The binder covers a largely helical surface of its target, a carboxymuconolactone decarboxylase family protein from Actinomycetes. Aromatic and aliphatic side chains mix there with histidines and charged residues, and loops at both ends of the target chain complete the site.

Target sequence: MTTARMKNPALVLPDAMKGIQAIYKAMYQGGVSPQILELVHLRASQINGCSACVFAGVEGARKHGETDERLHAVAAWREAPFFTDEERAALALTEAATRIADRSGKAVPDDVWDEAADHFNQEQLSAIILMISLTNFFNRINTTIEEPAGATWN

The 88-residue minibinder starts as: SNSEENEKYGLFYVQMFMMMASALREYVRENHPEVSDERLHEILKGWTDDQMIYFVNMLWDQVNGEGKYGTLDDLFEDVLEQLLEIAR

Structure prediction before any mutation:
Amino acid sequence: MTTARMKNPALVLPDAMKGIQAIYKAMYQGGVSPQILELVHLRASQINGCSACVFAGVEGARKHGETDERLHAVAAWREAPFFTDEERAALALTEAATRIADRSGKAVPDDVWDEAADHFNQEQLSAIILMISLTNFFNRINTTIEEPAGATWN
Amino acid sequence: SNSEENEKYGLFYVQMFMMMASALREYVRENHPEVSDERLHEILKGWTDDQMIYFVNMLWDQVNGEGKYGTLDDLFEDVLEQLLEIAR
Repeated sequence: MTTARMKNPALVLPDAMKGIQAIYKAMYQGGVSPQILELVHLRASQINGCSACVFAGVEGARKHGETDERLHAVAAWREAPFFTDEERAALALTEAATRIADRSGKAVPDDVWDEAADHFNQEQLSAIILMISLTNFFNRINTTIEEPAGATWN
Repeated sequence: SNSEENEKYGLFYVQMFMMMASALREYVRENHPEVSDERLHEILKGWTDDQMIYFVNMLWDQVNGEGKYGTLDDLFEDVLEQLLEIAR
């Protein structure tokens, strides 16, 4: 039975949990559908290789009605016919904003930004950007402490 | 408007419960060796969204100063007791 290297820092340092709660609350004010937020979460988690995040994200998405067909395709969404243009814009933004260290030019190319801005207003873009950031935040924590996928649930 | 439904079933709840479940497992290993990893897994296997929300709210109450526990270990002791009671 594998275990994490340590307890999650958000449980060790109490003010961290309060800050995280406040940022999630603000993110939910943006009016983005749970389906899009779950796609954002899953794609960023796949890119960063966070097994605990991917497992938990798939389980949460299924509880909100997501299908296996769409879940299987998220990692390769560009050629999959299952996503709306709005969802594709959110996925492209998520990839660019997650891979910011891998680019020699702009972190988020203008065409990626422009497509997202065509589908989402300022409040919605703010929520998506915060969700990407929060997901990357937890991806880093969970991979750093080696949080195992599914060790606590089936 | 405030979306309590998103807070109840959103990724925040899943992340919070994952943190609690991981810490609870470590607490049980250290303080309750009579409860095997396999037994704890079986108890947690059948939990519901309502149980997830309940335990996250216990954590929220503790963080907001409305909880009754002196330490997180005290909270985890009570969580374990309630999980064992539910499993009967």

Its first helix supplies most of the interface, with support from the third. All structures and binding effects here are model predictions, not experimental findings. Each mutant is compared with the parent sequence, meaning the best design up to that point.

## D37->Q

Predicted binding strength for the D37->Q mutant seems level with the parent sequence. Neither aspartate nor glutamine keeps a steady hold on the target from this spot in helix 2, so the charge appears dispensable in this background. D37 stays.

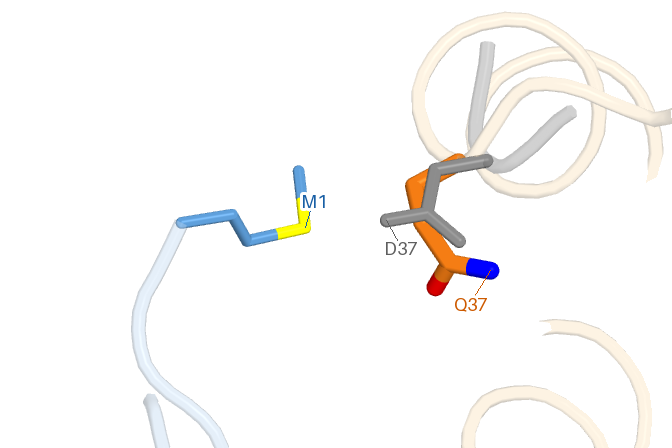
D37->Q is shown near target M1, with the old side chain gray, the new one orange and the target blue. Only one of the repeated predictions is pictured each time, with dashes for its possible hydrogen bonds; a bond that most other predictions lack is treated as absent in the text.

## Y9->E

With Y9->E, the modelled association seems to hold. The tyrosine, early in helix 1, lies against target H64 and makes a backbone hydrogen bond to it. Glutamate gives up both and leans on target Y28, perhaps an even trade. Y9 is retained.

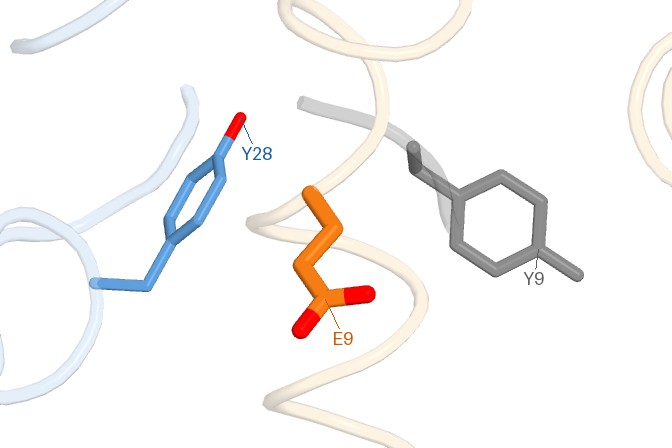
Y9->E appears with target Y28, the old binder laid onto the new pose.

## W47->L

W47->L improves predicted binding over the parent sequence. Tryptophan in this binder loop rests on target W153. Leucine loses that contact, but its backbone hydrogen-bonds to the backbone of target N154, as does that of binder K45. Binder F17 and K45 also reach target A151 and T152, respectively. The smaller side chain probably lets the loop settle alongside the target's C-terminal tail. The swap is carried forward.

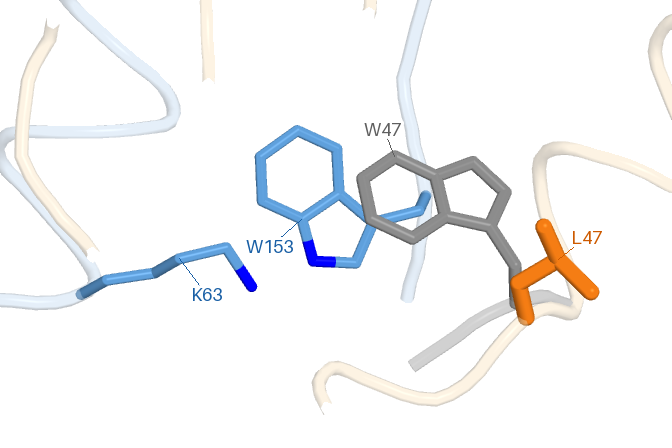
W47->L is drawn with target K63 and W153.

## M52->W

Computed binding for the M52->W mutant looks much like that of the parent sequence. Either side chain reaches from helix 3 to target W153, so the larger ring finds no new partner. Elsewhere, binder M19 gains target F138 while F17 and K45 lose some packing against the tail. Methionine stays.

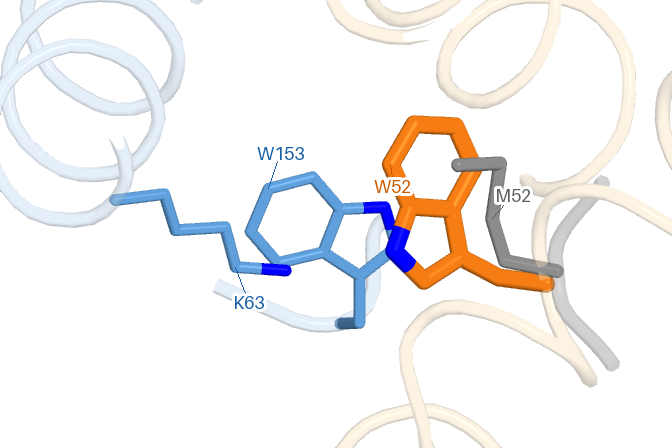
M52->W is shown beside target K63 and W153.

## G10->A

With G10->A, the association is predicted to hold. Glycine only grazes target Y28, and alanine merely brushes Y28 and H64. Alanine generally suits a helix better than glycine, but the added methyl finds little to bury against the target, and the swap is not kept.

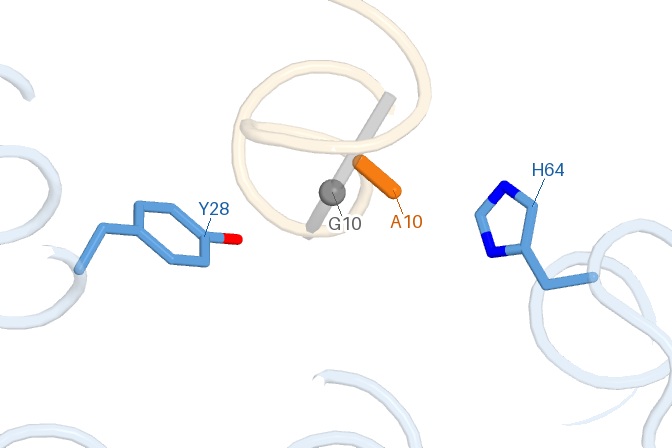
G10->A appears with target Y28 and H64.

## W60->L

W60->L strengthens modelled binding relative to the parent sequence. The helix 3 tryptophan spans target M17 and Q21, whereas leucine keeps only M17, a good hydrophobic match. The gains come in helix 1: binder E7 meets target Y28, and Y9 and F12 form backbone hydrogen bonds to target H64 and Y28, respectively. Removing bulk may let that helix seat better. L60 joins L47 in the parent sequence.

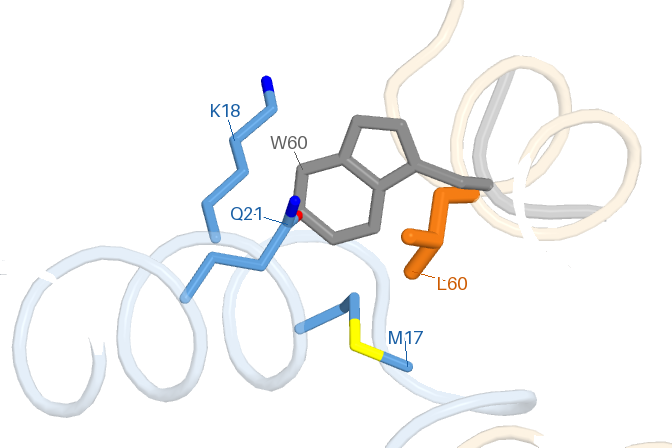
W60->L is drawn with target M17, K18 and Q21.

## F17->I

Predicted affinity for the F17->I mutant seems level with the parent sequence. Phenylalanine extends from helix 1 across target A151, T152 and W153, while isoleucine touches only W153, and the backbone bonds to target N154 disappear. New contacts from binder M18, M19 and M20 may compensate. F17 remains.

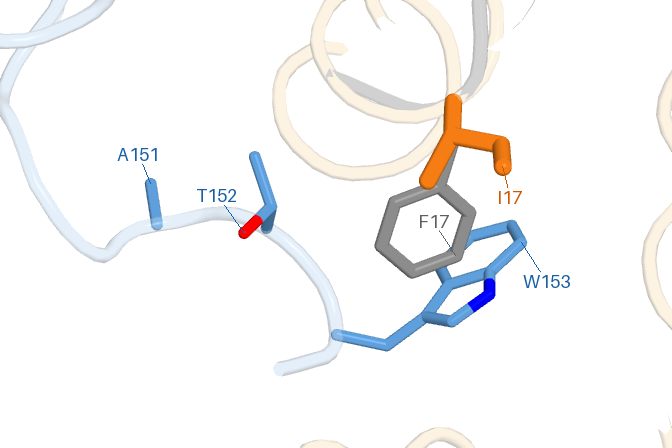
F17->I is shown with target A151, T152 and W153.

## M52->Y

With M52->Y, the computed association seems unchanged. Tyrosine lies against target W153, as methionine and tryptophan do, and binder V14 now touches that ring too. Position 52 apparently accepts several large side chains without rewarding aromaticity, and M52 is retained.

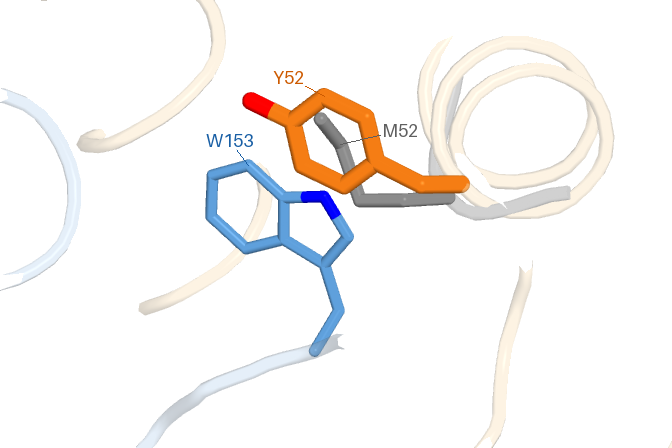
M52->Y appears beside target W153.

## E7->A

E7->A leaves predicted binding steady. Shortening this helix 1 side chain removes its contact with target Y28, which suggests that the contact contributes little. The parent sequence keeps E7.

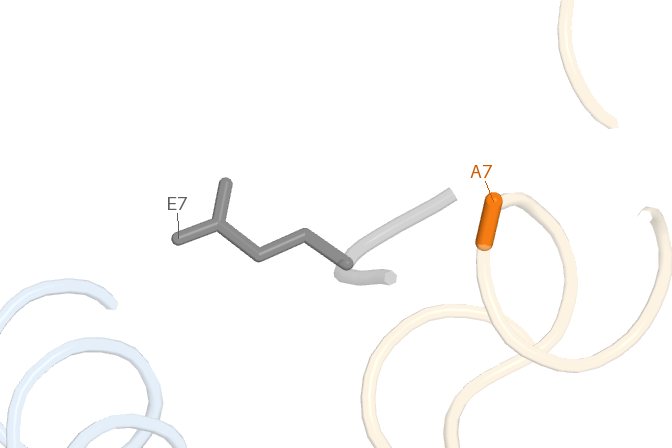
E7->A is shown with the old binder laid onto the new pose and no target residue near enough to draw.

## E7->W

Modelled binding strength for the E7->W mutant seems on a par with the parent sequence. Tryptophan meets target Y28 as glutamate does, while binder F12 loses its backbone hydrogen bond to that tyrosine. With small, acidic and aromatic residues faring alike, position 7 looks permissive. The swap is not adopted.

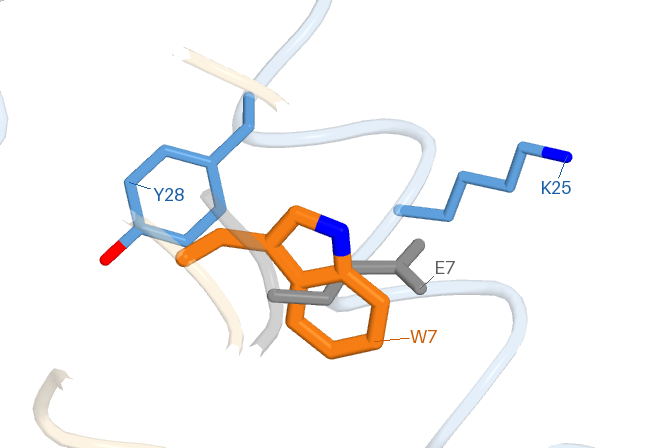
E7->W is drawn with target K25 and Y28.

## Q15->H

With Q15->H, the predicted association improves. Glutamine, in the middle of helix 1, sits against target F138. Histidine preserves that contact and adds a hydrogen bond to target H41. An imidazole offers both a flat face and polar nitrogens, which plausibly suits this partly aromatic, partly polar patch. Binder V14 also gains target W153, and A23 gains target K7. H15 is carried forward.

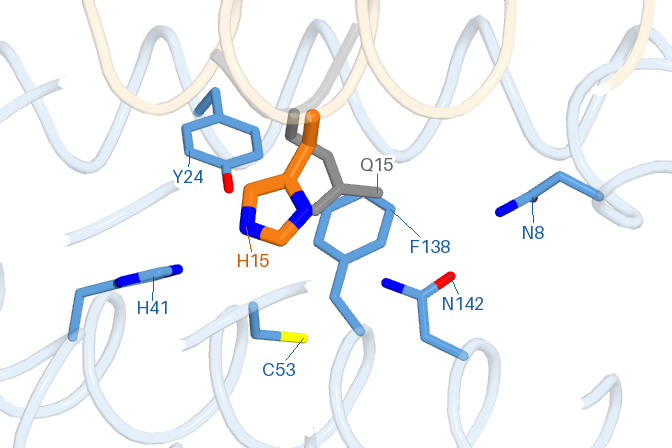
Q15->H appears among target N8, Y24, H41, C53, F138 and N142.

## E38->L

E38->L weakens computed binding relative to the parent sequence. Neither residue at this binder helix 2 position has a lasting target contact, so the contacts do not explain the loss. The glutamate stays.

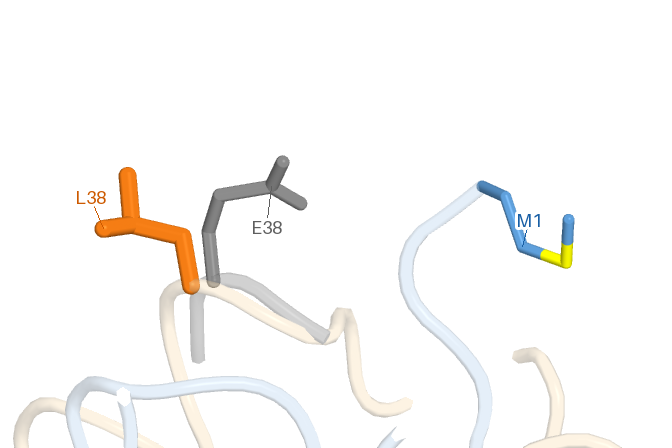
Binder E38->L is shown with target M1.

## D37->S

Predicted binding strength for the D37->S mutant seems lower than for the parent sequence. In this background the aspartate touches target M1, and serine does not. Binder F17 also loses target A151, and K45 lets go of target T152 and N154, so a looser hold on the tail may be responsible. The swap is dropped.

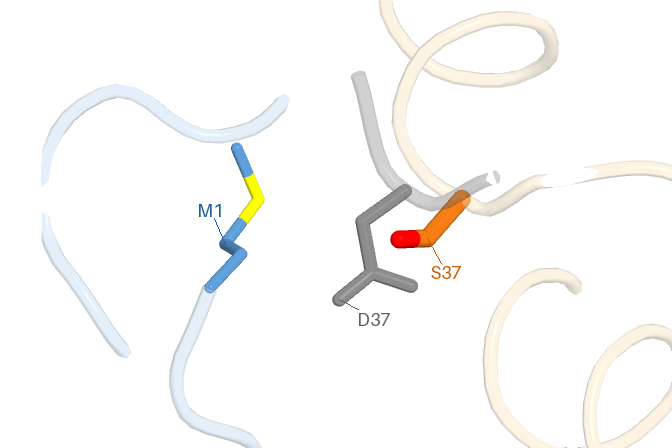
D37->S is drawn near target M1.

## M18->R

With M18->R, the modelled association deteriorates. Methionine in helix 1 lies against target A52 and E147. Arginine shifts to target F55 and A56 and forms a salt bridge with E59, while binder H15 loses target F138, and V14 and F17 lose contacts with the tail. The ion pair apparently cannot repay the disturbed packing around it. M18 stays.

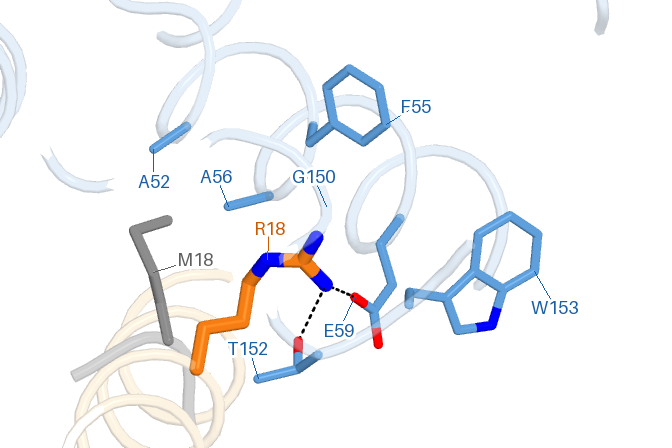
M18->R appears with target residues including A52, F55, A56 and E59.

## D37->Y

D37->Y holds predicted binding steady. Tyrosine gives up target M1 and only skims T2, while binder V63 picks up target P14. Losing M1 is therefore unlikely, by itself, to explain the serine result. Aspartate is retained.

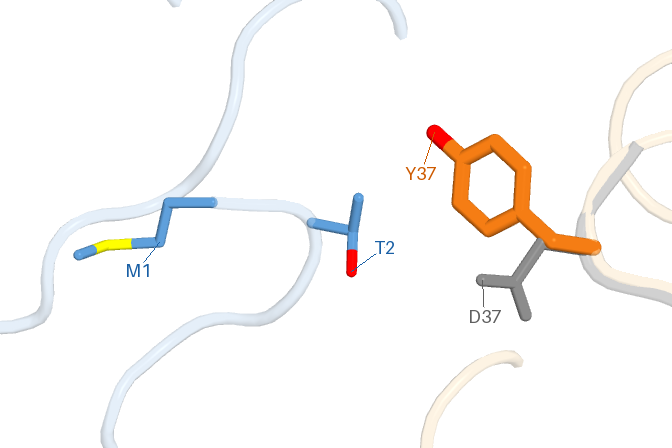
D37->Y is shown beside target M1 and T2.

## D49->V

Computed affinity for the D49->V mutant seems lower than for the parent sequence. The aspartate, early in helix 3, hydrogen-bonds to target W153. A valine side chain cannot do that and finds no steady partner, so the missing bond is the likely cost. D49 stays.

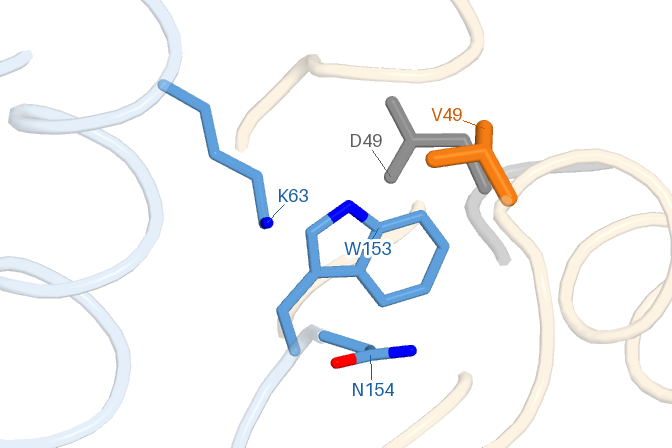
D49->V is drawn with target K63, W153 and N154.

## The resulting design

The best design combines W47->L, W60->L and Q15->H. It is predicted to bind far better than the starting sequence, and its interface is modelled with confidence.

Final sequence: SNSEENEKYGLFYVHMFMMMASALREYVRENHPEVSDERLHEILKGLTDDQMIYFVNMLLDQVNGEGKYGTLDDLFEDVLEQLLEIAR

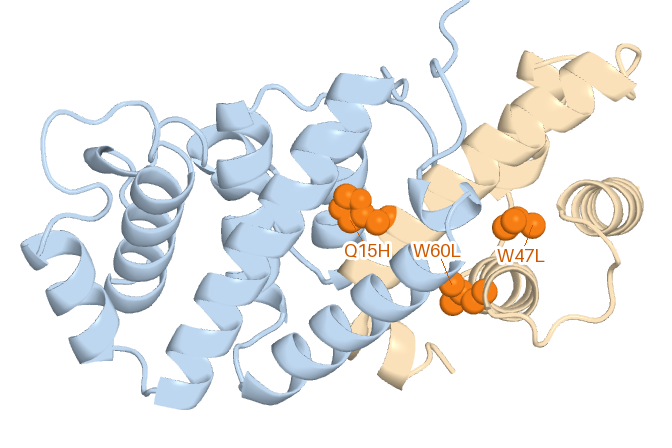
The final complex has the target in pale blue and the binder in pale orange, with side chains that differ from the start as orange spheres.

## What this target wants

The predictions favor a mostly hydrophobic face on helix 1. Binder L11 sits among target L37, E38, H41 and M131, F12 covers target Q21 and Y24, and M19 meets target N8, A10 and L11, although no swap tests these positions. Within that face, histidine is preferred to glutamine at 15, where it engages target H41 and F138, and methionine is preferred to arginine at 18.

Along the target's tail, the models favor leucine at binder position 47, backbone hydrogen bonds from 45 and 47 to target N154, and a hydrogen-bond acceptor such as aspartate at 49 for target W153. Position 52 can meet that tryptophan with either methionine or a large aromatic. At 60, leucine against target M17 is enough.

The predictions argue against tryptophan at binder positions 47 and 60, arginine at 18 and valine at 49. They also disfavor serine at 37 and leucine at 38, so positions with little or no target contact cannot be assumed free to change. The swaps tried at 7, 9, 10 and 17 are tolerated but bring no predicted gain.